# Editing a minibinder against a bacterial DUF2249 domain-containing protein

The target was a bacterial DUF2249 domain-containing protein, or one domain of it: MIQTNAIKVIDGRGLEPPEPFMLMMEALNGSCPGEATLLLLLREPFPLYHALDAGGFAYQTRHAADGTVEILGWRSPE

The starting minibinder was: SEKDLAHREIYQLYAAMSPGERAEASRENPVIGEIFRLWEKGQTADGEEYERIDAELVRLVRILKRQLQ

This is the structural model for those sequences.
Amino acid sequence: MIQTNAIKVIDGRGLEPPEPFMLMMEALNGSCPGEATLLLLLREPFPLYHALDAGGFAYQTRHAADGTVEILGWRSPE
Amino acid sequence: SEKDLAHREIYQLYAAMSPGERAEASRENPVIGEIFRLWEKGQTADGEEYERIDAELVRLVRILKRQLQ
């Protein structure tokens, strides 16, 4: 169960790889339980998912109508 | 999984260095250079290309670990 008190947004659409990856990991590593980070991209970030899984972070990916890929990440409750 | 650990390890290595330090490390160790190159390329890859890159990254991480022993 996720309980989000704040959402930090990182707009990675226009940043060169691996900058969006690095920013997402920095935000999540510095986050508290209950804080979420939303990353905006134009492509699905498959390598990021591996790092999130290894780091104990949960995530949800949604594809918006305008082509934006939205990745919401937070600390896994366990 | 080995893939998950490899990507975390690459991220940690990458994040621990400045751009200049990464360039120097890449010049001094071609395995590190190829890891960074493919990891950056894989950030925007999909389908079969991504699967090939991911498999090669795992292989290269194994090689690097043997070099460090």

Every structure and binding outcome described here was computed rather than measured.

## Step 1: aspartate 54 to asparagine

The starting design served as the first template, the best design so far, on which each edit was made. In its fourth helix, aspartate 54, which only grazed target His50, was changed to asparagine.

The variant was predicted to bind far worse and could not be placed reliably on the target. So slight a contact did not explain the loss.

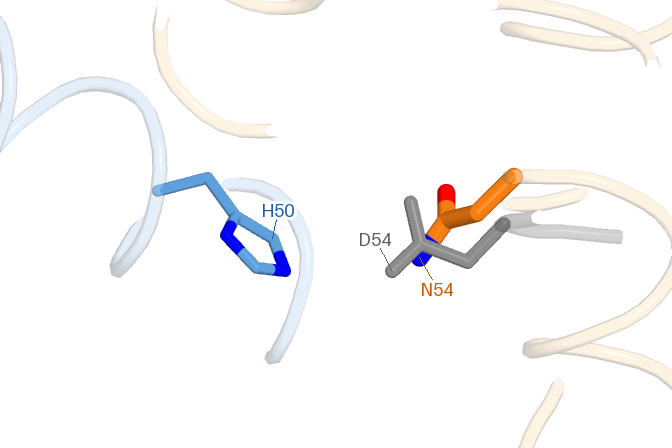
Aspartate 54 to asparagine near target His50, with the old side chain gray, the new one orange and target residues blue. The close-ups each come from a single predicted structure, whose polar contacts are dashed; the description keeps to bonds found in a majority of the models.

## Step 2: tyrosine 50 to leucine

Binder Tyr50, also in helix 4, lay against target Phe46 and Pro47 and hydrogen-bonded to target His50. With leucine there, the design was expected to be a much weaker binder.

No trustworthy bound arrangement emerged. This particular template may have depended on the tyrosine's ring or hydrogen bond.

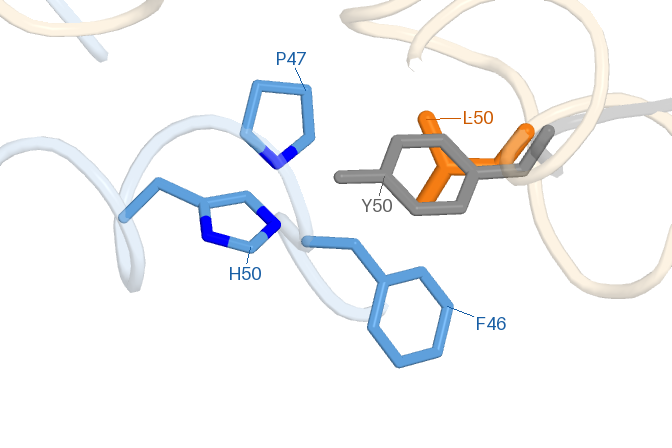
Tyrosine 50 to leucine, overlaid on the template's pose, with target Phe46, Pro47 and His50.

## Step 3: arginine 8 to leucine

In helix 1, binder Arg8 touched target Ala54 and hydrogen-bonded to its backbone. Replacing it with leucine was predicted to be highly beneficial, and this variant became the template.

Leu8 kept the packing without the hydrogen bond, and binder His7 gained contact with target Ala51. A compact nonpolar side chain probably suited this alanine patch better than a long, charged one, which is costly to immobilize and shield from water.

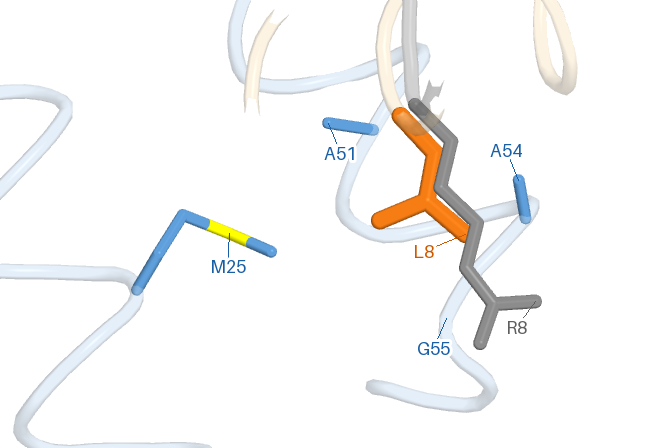
Arginine 8 to leucine, with target Met25, Ala51, Ala54 and Gly55.

## Step 4: glutamate 40 to isoleucine

Binder Glu40, in helix 3, rested on target Pro18 before being exchanged for isoleucine. The resulting design was expected to be a stronger binder, and the edit was carried forward alongside Leu8.

Ile40 covered target Pro17 as well as Pro18, although binder Thr44 stopped packing against target Arg43. Proline rings offer a hydrocarbon surface, which a branched aliphatic residue likely matched better than a carboxylate.

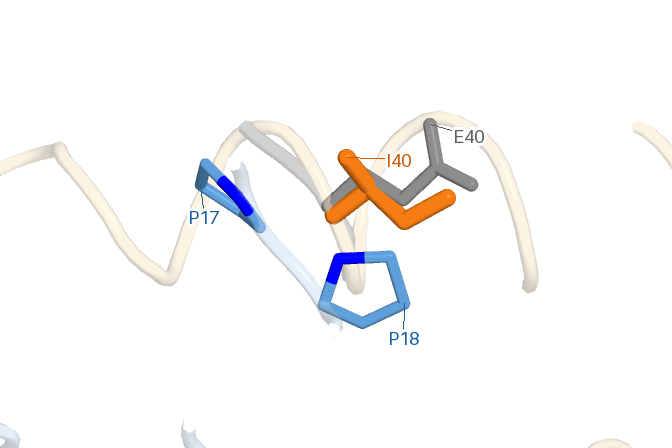
Glutamate 40 to isoleucine beside target Pro17 and Pro18.

## Step 5: histidine 7 to phenylalanine

Phenylalanine replaced binder His7, a helix 1 residue nestled against target Pro47, His50 and Ala51. The edit was predicted to be strongly deleterious.

Phe7 still met target Pro47 and His50 but lost Ala51. The site may have favored histidine's smaller ring or its polar nitrogens, a reminder that aromatic residues are not interchangeable.

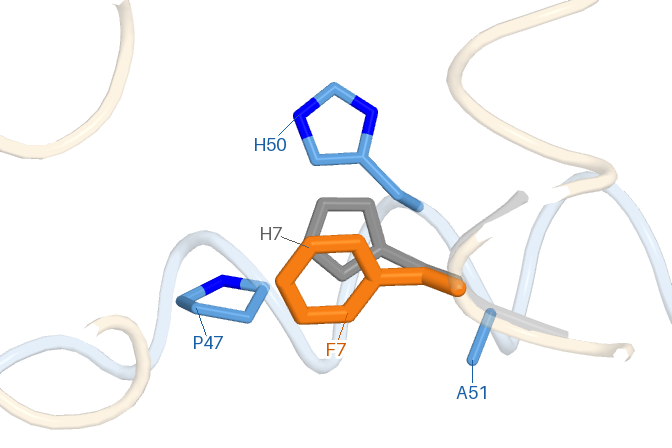
Histidine 7 to phenylalanine, with target Pro47, His50 and Ala51.

## Step 6: glutamine 43 to methionine

From helix 3, binder Gln43 reached target Pro17, Pro18, Phe21 and Pro47. Methionine in its place was predicted to be neutral, so the template kept glutamine.

Met43 held the same contacts apart from target Pro47. As another flexible, uncharged side chain of similar size, it probably filled much the same space.

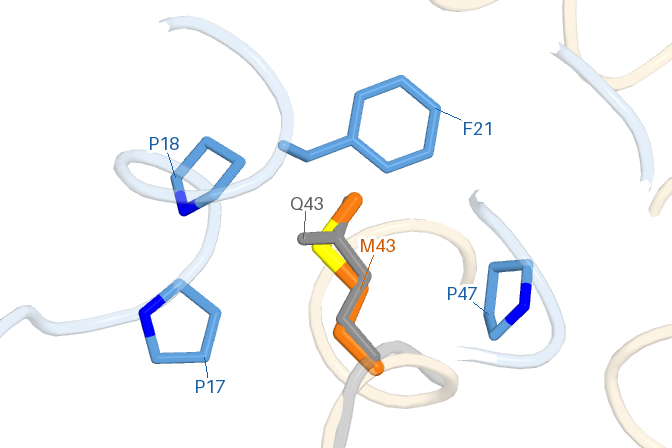
Glutamine 43 to methionine among target Pro17, Pro18, Phe21 and Pro47.

## Step 7: aspartate 4 to threonine

Binder Asp4, in helix 1, hydrogen-bonded to target His50 and pressed against His50 and Ala54, while lying near the like charge of target Asp53. The threonine variant was predicted to bind much worse.

Thr4 retained only the packing against target His50. Losing the hydrogen bond and the alanine contact apparently outweighed any relief from charge repulsion.

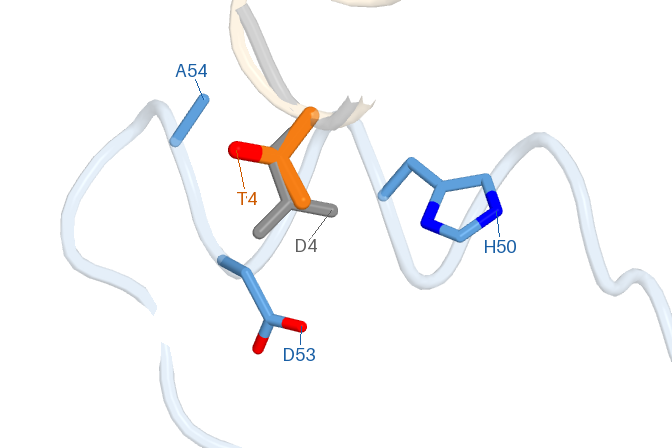
Aspartate 4 to threonine, with target His50, Asp53 and Ala54.

## Step 8: tyrosine 11 to glutamine

Further along helix 1, binder Tyr11 covered target Phe21, Met22 and Met25. Changing it to glutamine gave what was expected to be a far weaker binder.

The prediction yielded no dependable complex. Methionine and phenylalanine pack well against aromatic rings, and a smaller polar amide was probably a poor substitute on this hydrophobic patch.

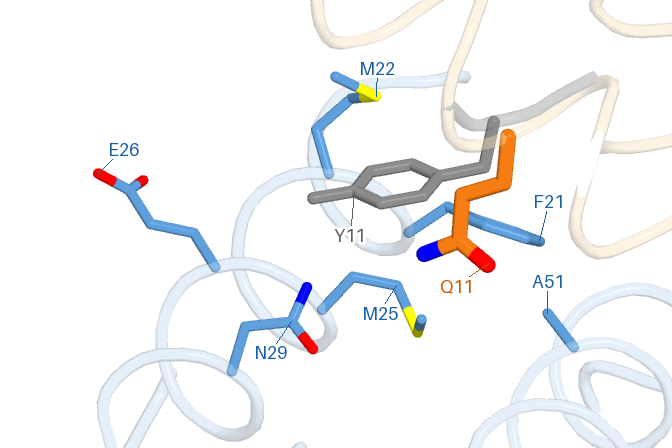
Tyrosine 11 to glutamine, overlaid on the template's pose, with target Phe21, Met22, Met25, Glu26, Asn29 and Ala51.

## Step 9: isoleucine 40 to phenylalanine

Binder Ile40, which spanned target Pro17 and Pro18, was changed to phenylalanine. This design was predicted to bind worse than the template.

Phe40 touched only target Pro18, as glutamate had. Hydrophobicity alone seemed insufficient here, perhaps because a large, flat ring could not settle against the neighboring proline as well.

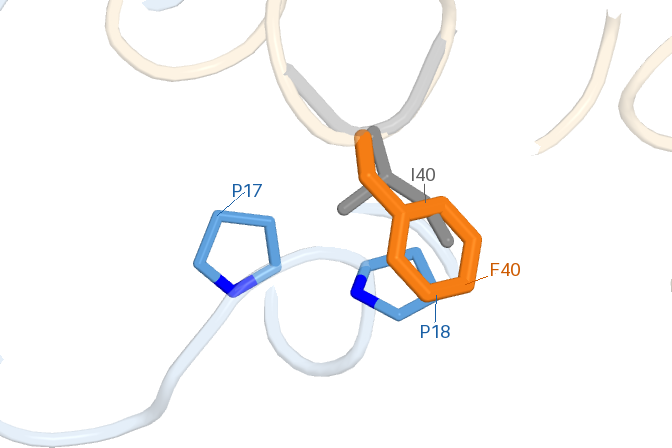
Isoleucine 40 to phenylalanine beside target Pro17 and Pro18.

## Step 10: lysine 3 to glutamate

Near the start of helix 1, binder Lys3 leaned on target His50. Reversing its charge with glutamate was predicted to be neutral, and the edit was not kept.

Glu3 made the same contact. Either residue can pack through its methylene groups, so the charge at the tip probably mattered little.

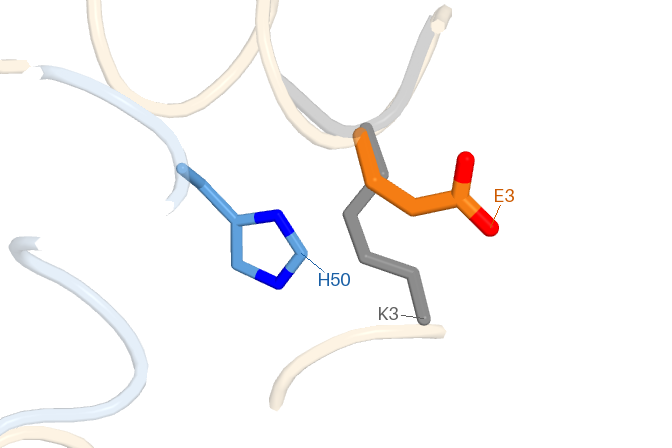
Lysine 3 to glutamate next to target His50.

## Step 11: glutamine 43 to phenylalanine

Phenylalanine took the place of binder Gln43 amid target Pro17, Pro18, Phe21 and Pro47. The variant was expected to be a much weaker binder.

Phe43 touched the same residues, but binder Thr44 lost a contact it had with target Pro17. The rigid ring may have nudged the end of helix 3 out of position, although the contacts alone hardly accounted for so large a drop.

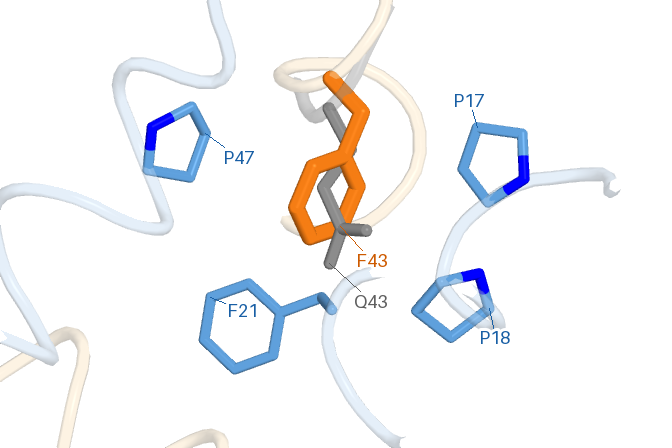
Glutamine 43 to phenylalanine, with target Pro17, Pro18, Phe21 and Pro47.

## Step 12: alanine 45 to leucine

Binder Ala45, in the loop after helix 3, made only glancing contact with target Arg43. With leucine there, the design was predicted to bind about equally well, and the template stood.

Leu45 brushed target Phe46, and binder Asp46 began to pack against that ring. The leucine probably buried too little surface to help.

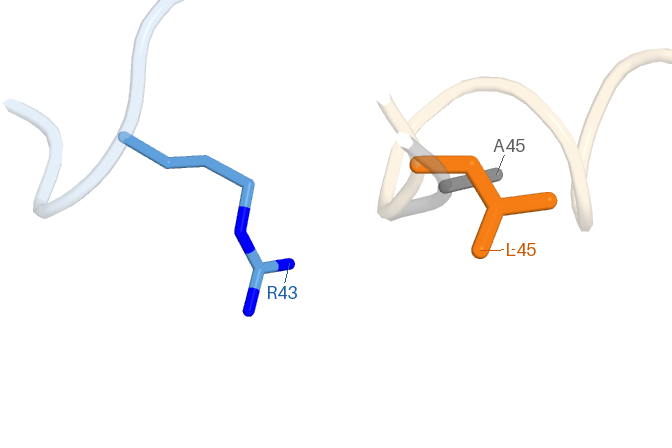
Alanine 45 to leucine near target Arg43.

## Step 13: glutamine 43 to glutamate

Glutamate kept the shape of binder Gln43 while adding a charge where it met target Pro17, Pro18, Phe21 and Pro47. This edit was predicted to be severely deleterious.

Glu43 lost target Pro18 and Pro47, and binder Thr44 lost target Pro17. New backbone hydrogen bonds from binder Glu43 and Ala45 to target Arg43 did not compensate. The likely cost was taking a carboxylate out of water into nonpolar surroundings.

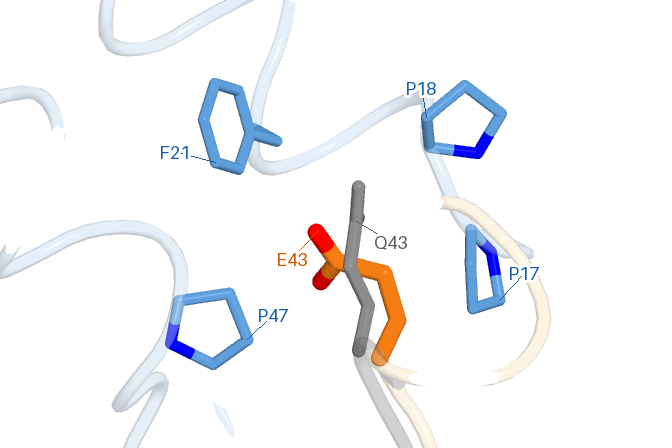
Glutamine 43 to glutamate, with target Pro17, Pro18, Phe21 and Pro47.

## Step 14: aspartate 46 to leucine

The binder's loop residue Asp46 had formed a salt bridge with target Arg43 in the starting design, but scarcely reached it in the current template. Leucine here was predicted to be neutral and was not adopted.

Leu46 had no consistent partner on the target, suggesting that this position contributed little in this template.

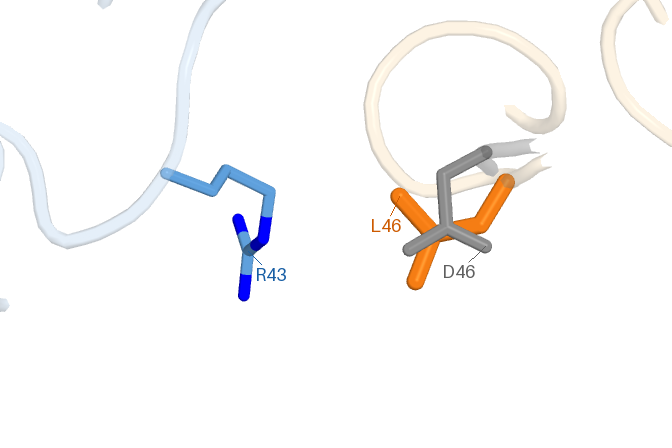
Aspartate 46 to leucine near target Arg43.

## Step 15: tyrosine 50 to leucine

Binder Tyr50 still lay on target Phe46 and Pro47 and hydrogen-bonded to target His50 when it was again changed to leucine. The variant was predicted to bind better and became the template.

Leu50 kept the nonpolar contacts without the hydrogen bond. The same edit had fared very poorly in step 2, before the binder carried Leu8 and Ile40. Those residues may have secured the interface enough to make the bond dispensable, though neither was tested separately in this role. An edit's value can depend on the rest of the sequence.

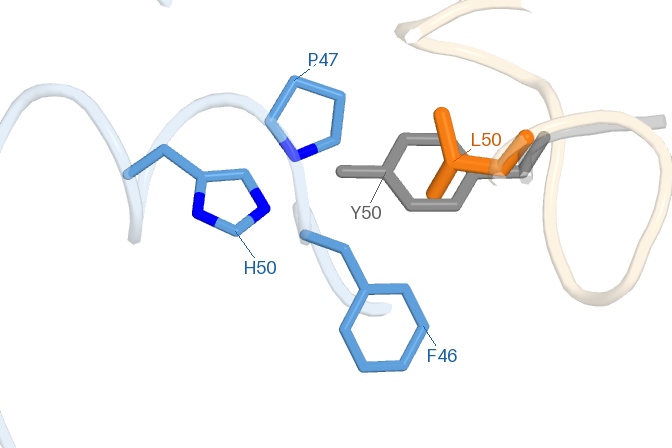
Tyrosine 50 to leucine, with target Phe46, Pro47 and His50.

## Step 16: isoleucine 40 to valine

Binder Ile40, lying across target Pro17 and Pro18, was shortened to valine. The design was expected to be neither a stronger nor a weaker binder, so isoleucine stayed.

Val40 reached the same prolines. The branching close to the backbone that these residues share seemed more important than isoleucine's extra carbon.

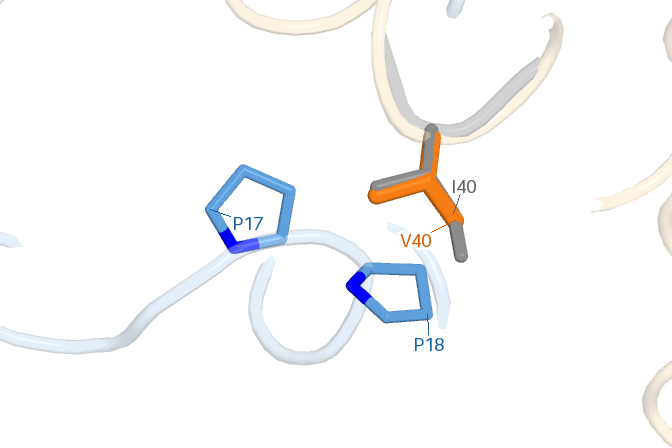
Isoleucine 40 to valine beside target Pro17 and Pro18.

## Step 17: threonine 44 to glutamate

At the end of helix 3, binder Thr44 touched target Pro17 and made a backbone hydrogen bond to target Arg43. Its change to glutamate was predicted to be neutral, leaving the template unaltered.

Glu44 preserved these interactions despite sitting near the like charge of target Glu16. A bond made through the backbone needs no particular side chain, which may explain the tolerance.

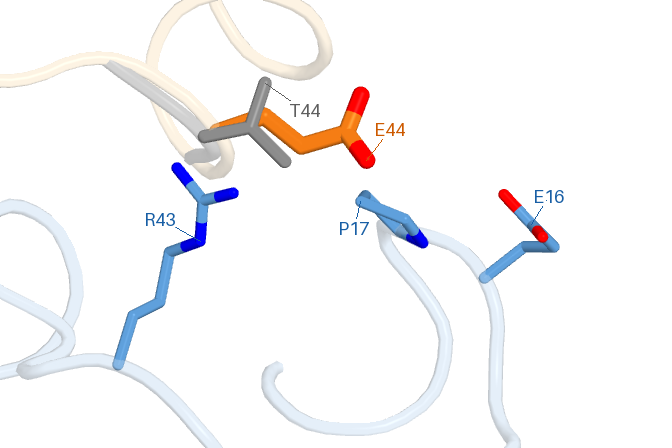
Threonine 44 to glutamate, with target Glu16, Pro17 and Arg43.

## Step 18: glutamine 43 to tyrosine

Tyrosine replaced binder Gln43, still in contact with target Pro17, Pro18, Phe21 and Pro47. The variant was predicted to bind worse.

Tyr43 gave up target Pro18 and extended to Pro45 and Leu48. Meanwhile, binder Leu8 lost target Ala51, and binder Tyr11 and Trp39 lost target Phe21. The bulky ring probably gained its reach by disturbing packing elsewhere.

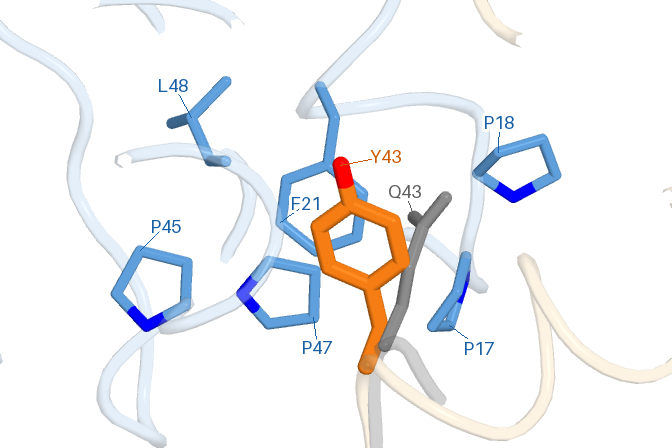
Glutamine 43 to tyrosine, with target Pro17, Pro18, Phe21, Pro45, Pro47 and Leu48.

## Step 19: tyrosine 11 to aspartate

Binder Tyr11, seated on target Phe21, Met22 and Met25, was changed to aspartate. The edit was predicted to be highly deleterious.

As with glutamine, no reliable binding position was found. A short, charged side chain presumably could not cover the hydrophobic patch as the ring had.

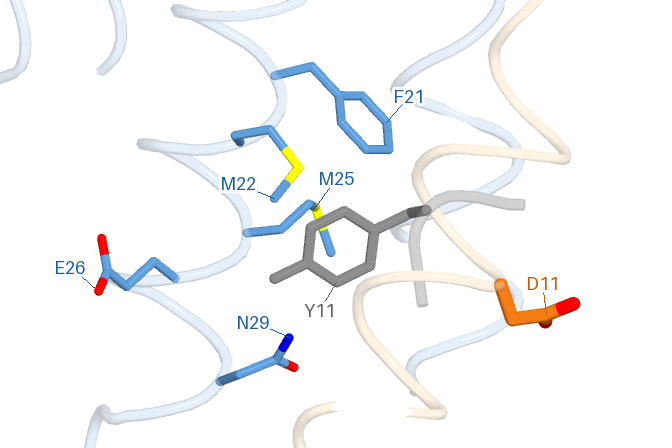
Tyrosine 11 to aspartate, with target Phe21, Met22, Met25, Glu26 and Asn29.

## The final design

The best design of the series came from step 15 and combined arginine 8 to leucine, glutamate 40 to isoleucine and tyrosine 50 to leucine. It was predicted to bind far better than the starting design, with a confidently modelled interface.

Its sequence was: SEKDLAHLEIYQLYAAMSPGERAEASRENPVIGEIFRLWIKGQTADGEELERIDAELVRLVRILKRQLQ

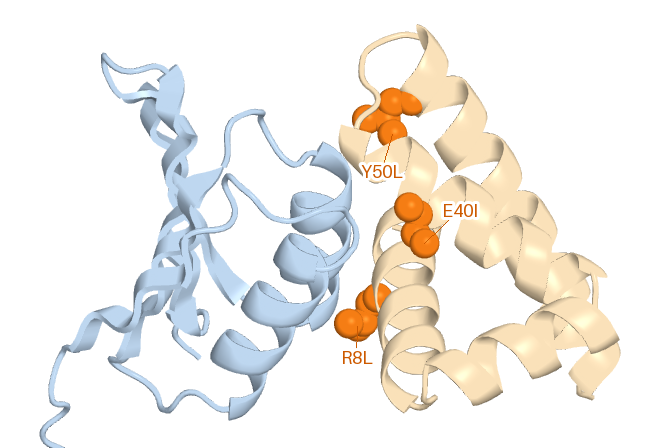
The final complex, with the target pale blue, the binder pale orange and the side chains that differ from the start as orange spheres.

## What this target wants from a binder

The predictions favored moderately sized aliphatic residues on the target's nonpolar patches: leucine at binder position 8 against target Ala51 and Ala54, and isoleucine or valine at 40 against target Pro17 and Pro18. Leucine at 50, on target Phe46 and Pro47, was favored only in the template that already held Leu8 and Ile40.

They also favored keeping binder Tyr11 on target Phe21, Met22 and Met25, binder His7 against target Pro47, His50 and Ala51, and binder Asp4 hydrogen-bonded to target His50. Binder position 43 suited a flexible, uncharged residue, glutamine or methionine, while positions 3, 44, 45 and 46 tolerated the edits tried.

The changes to avoid in the binder, as predicted, were large rings at 7, 40 or 43, a negative charge at 43, smaller polar residues at 11 and threonine at 4. Asparagine at 54 was also disfavored, so even a position with little target contact was not always safe to edit.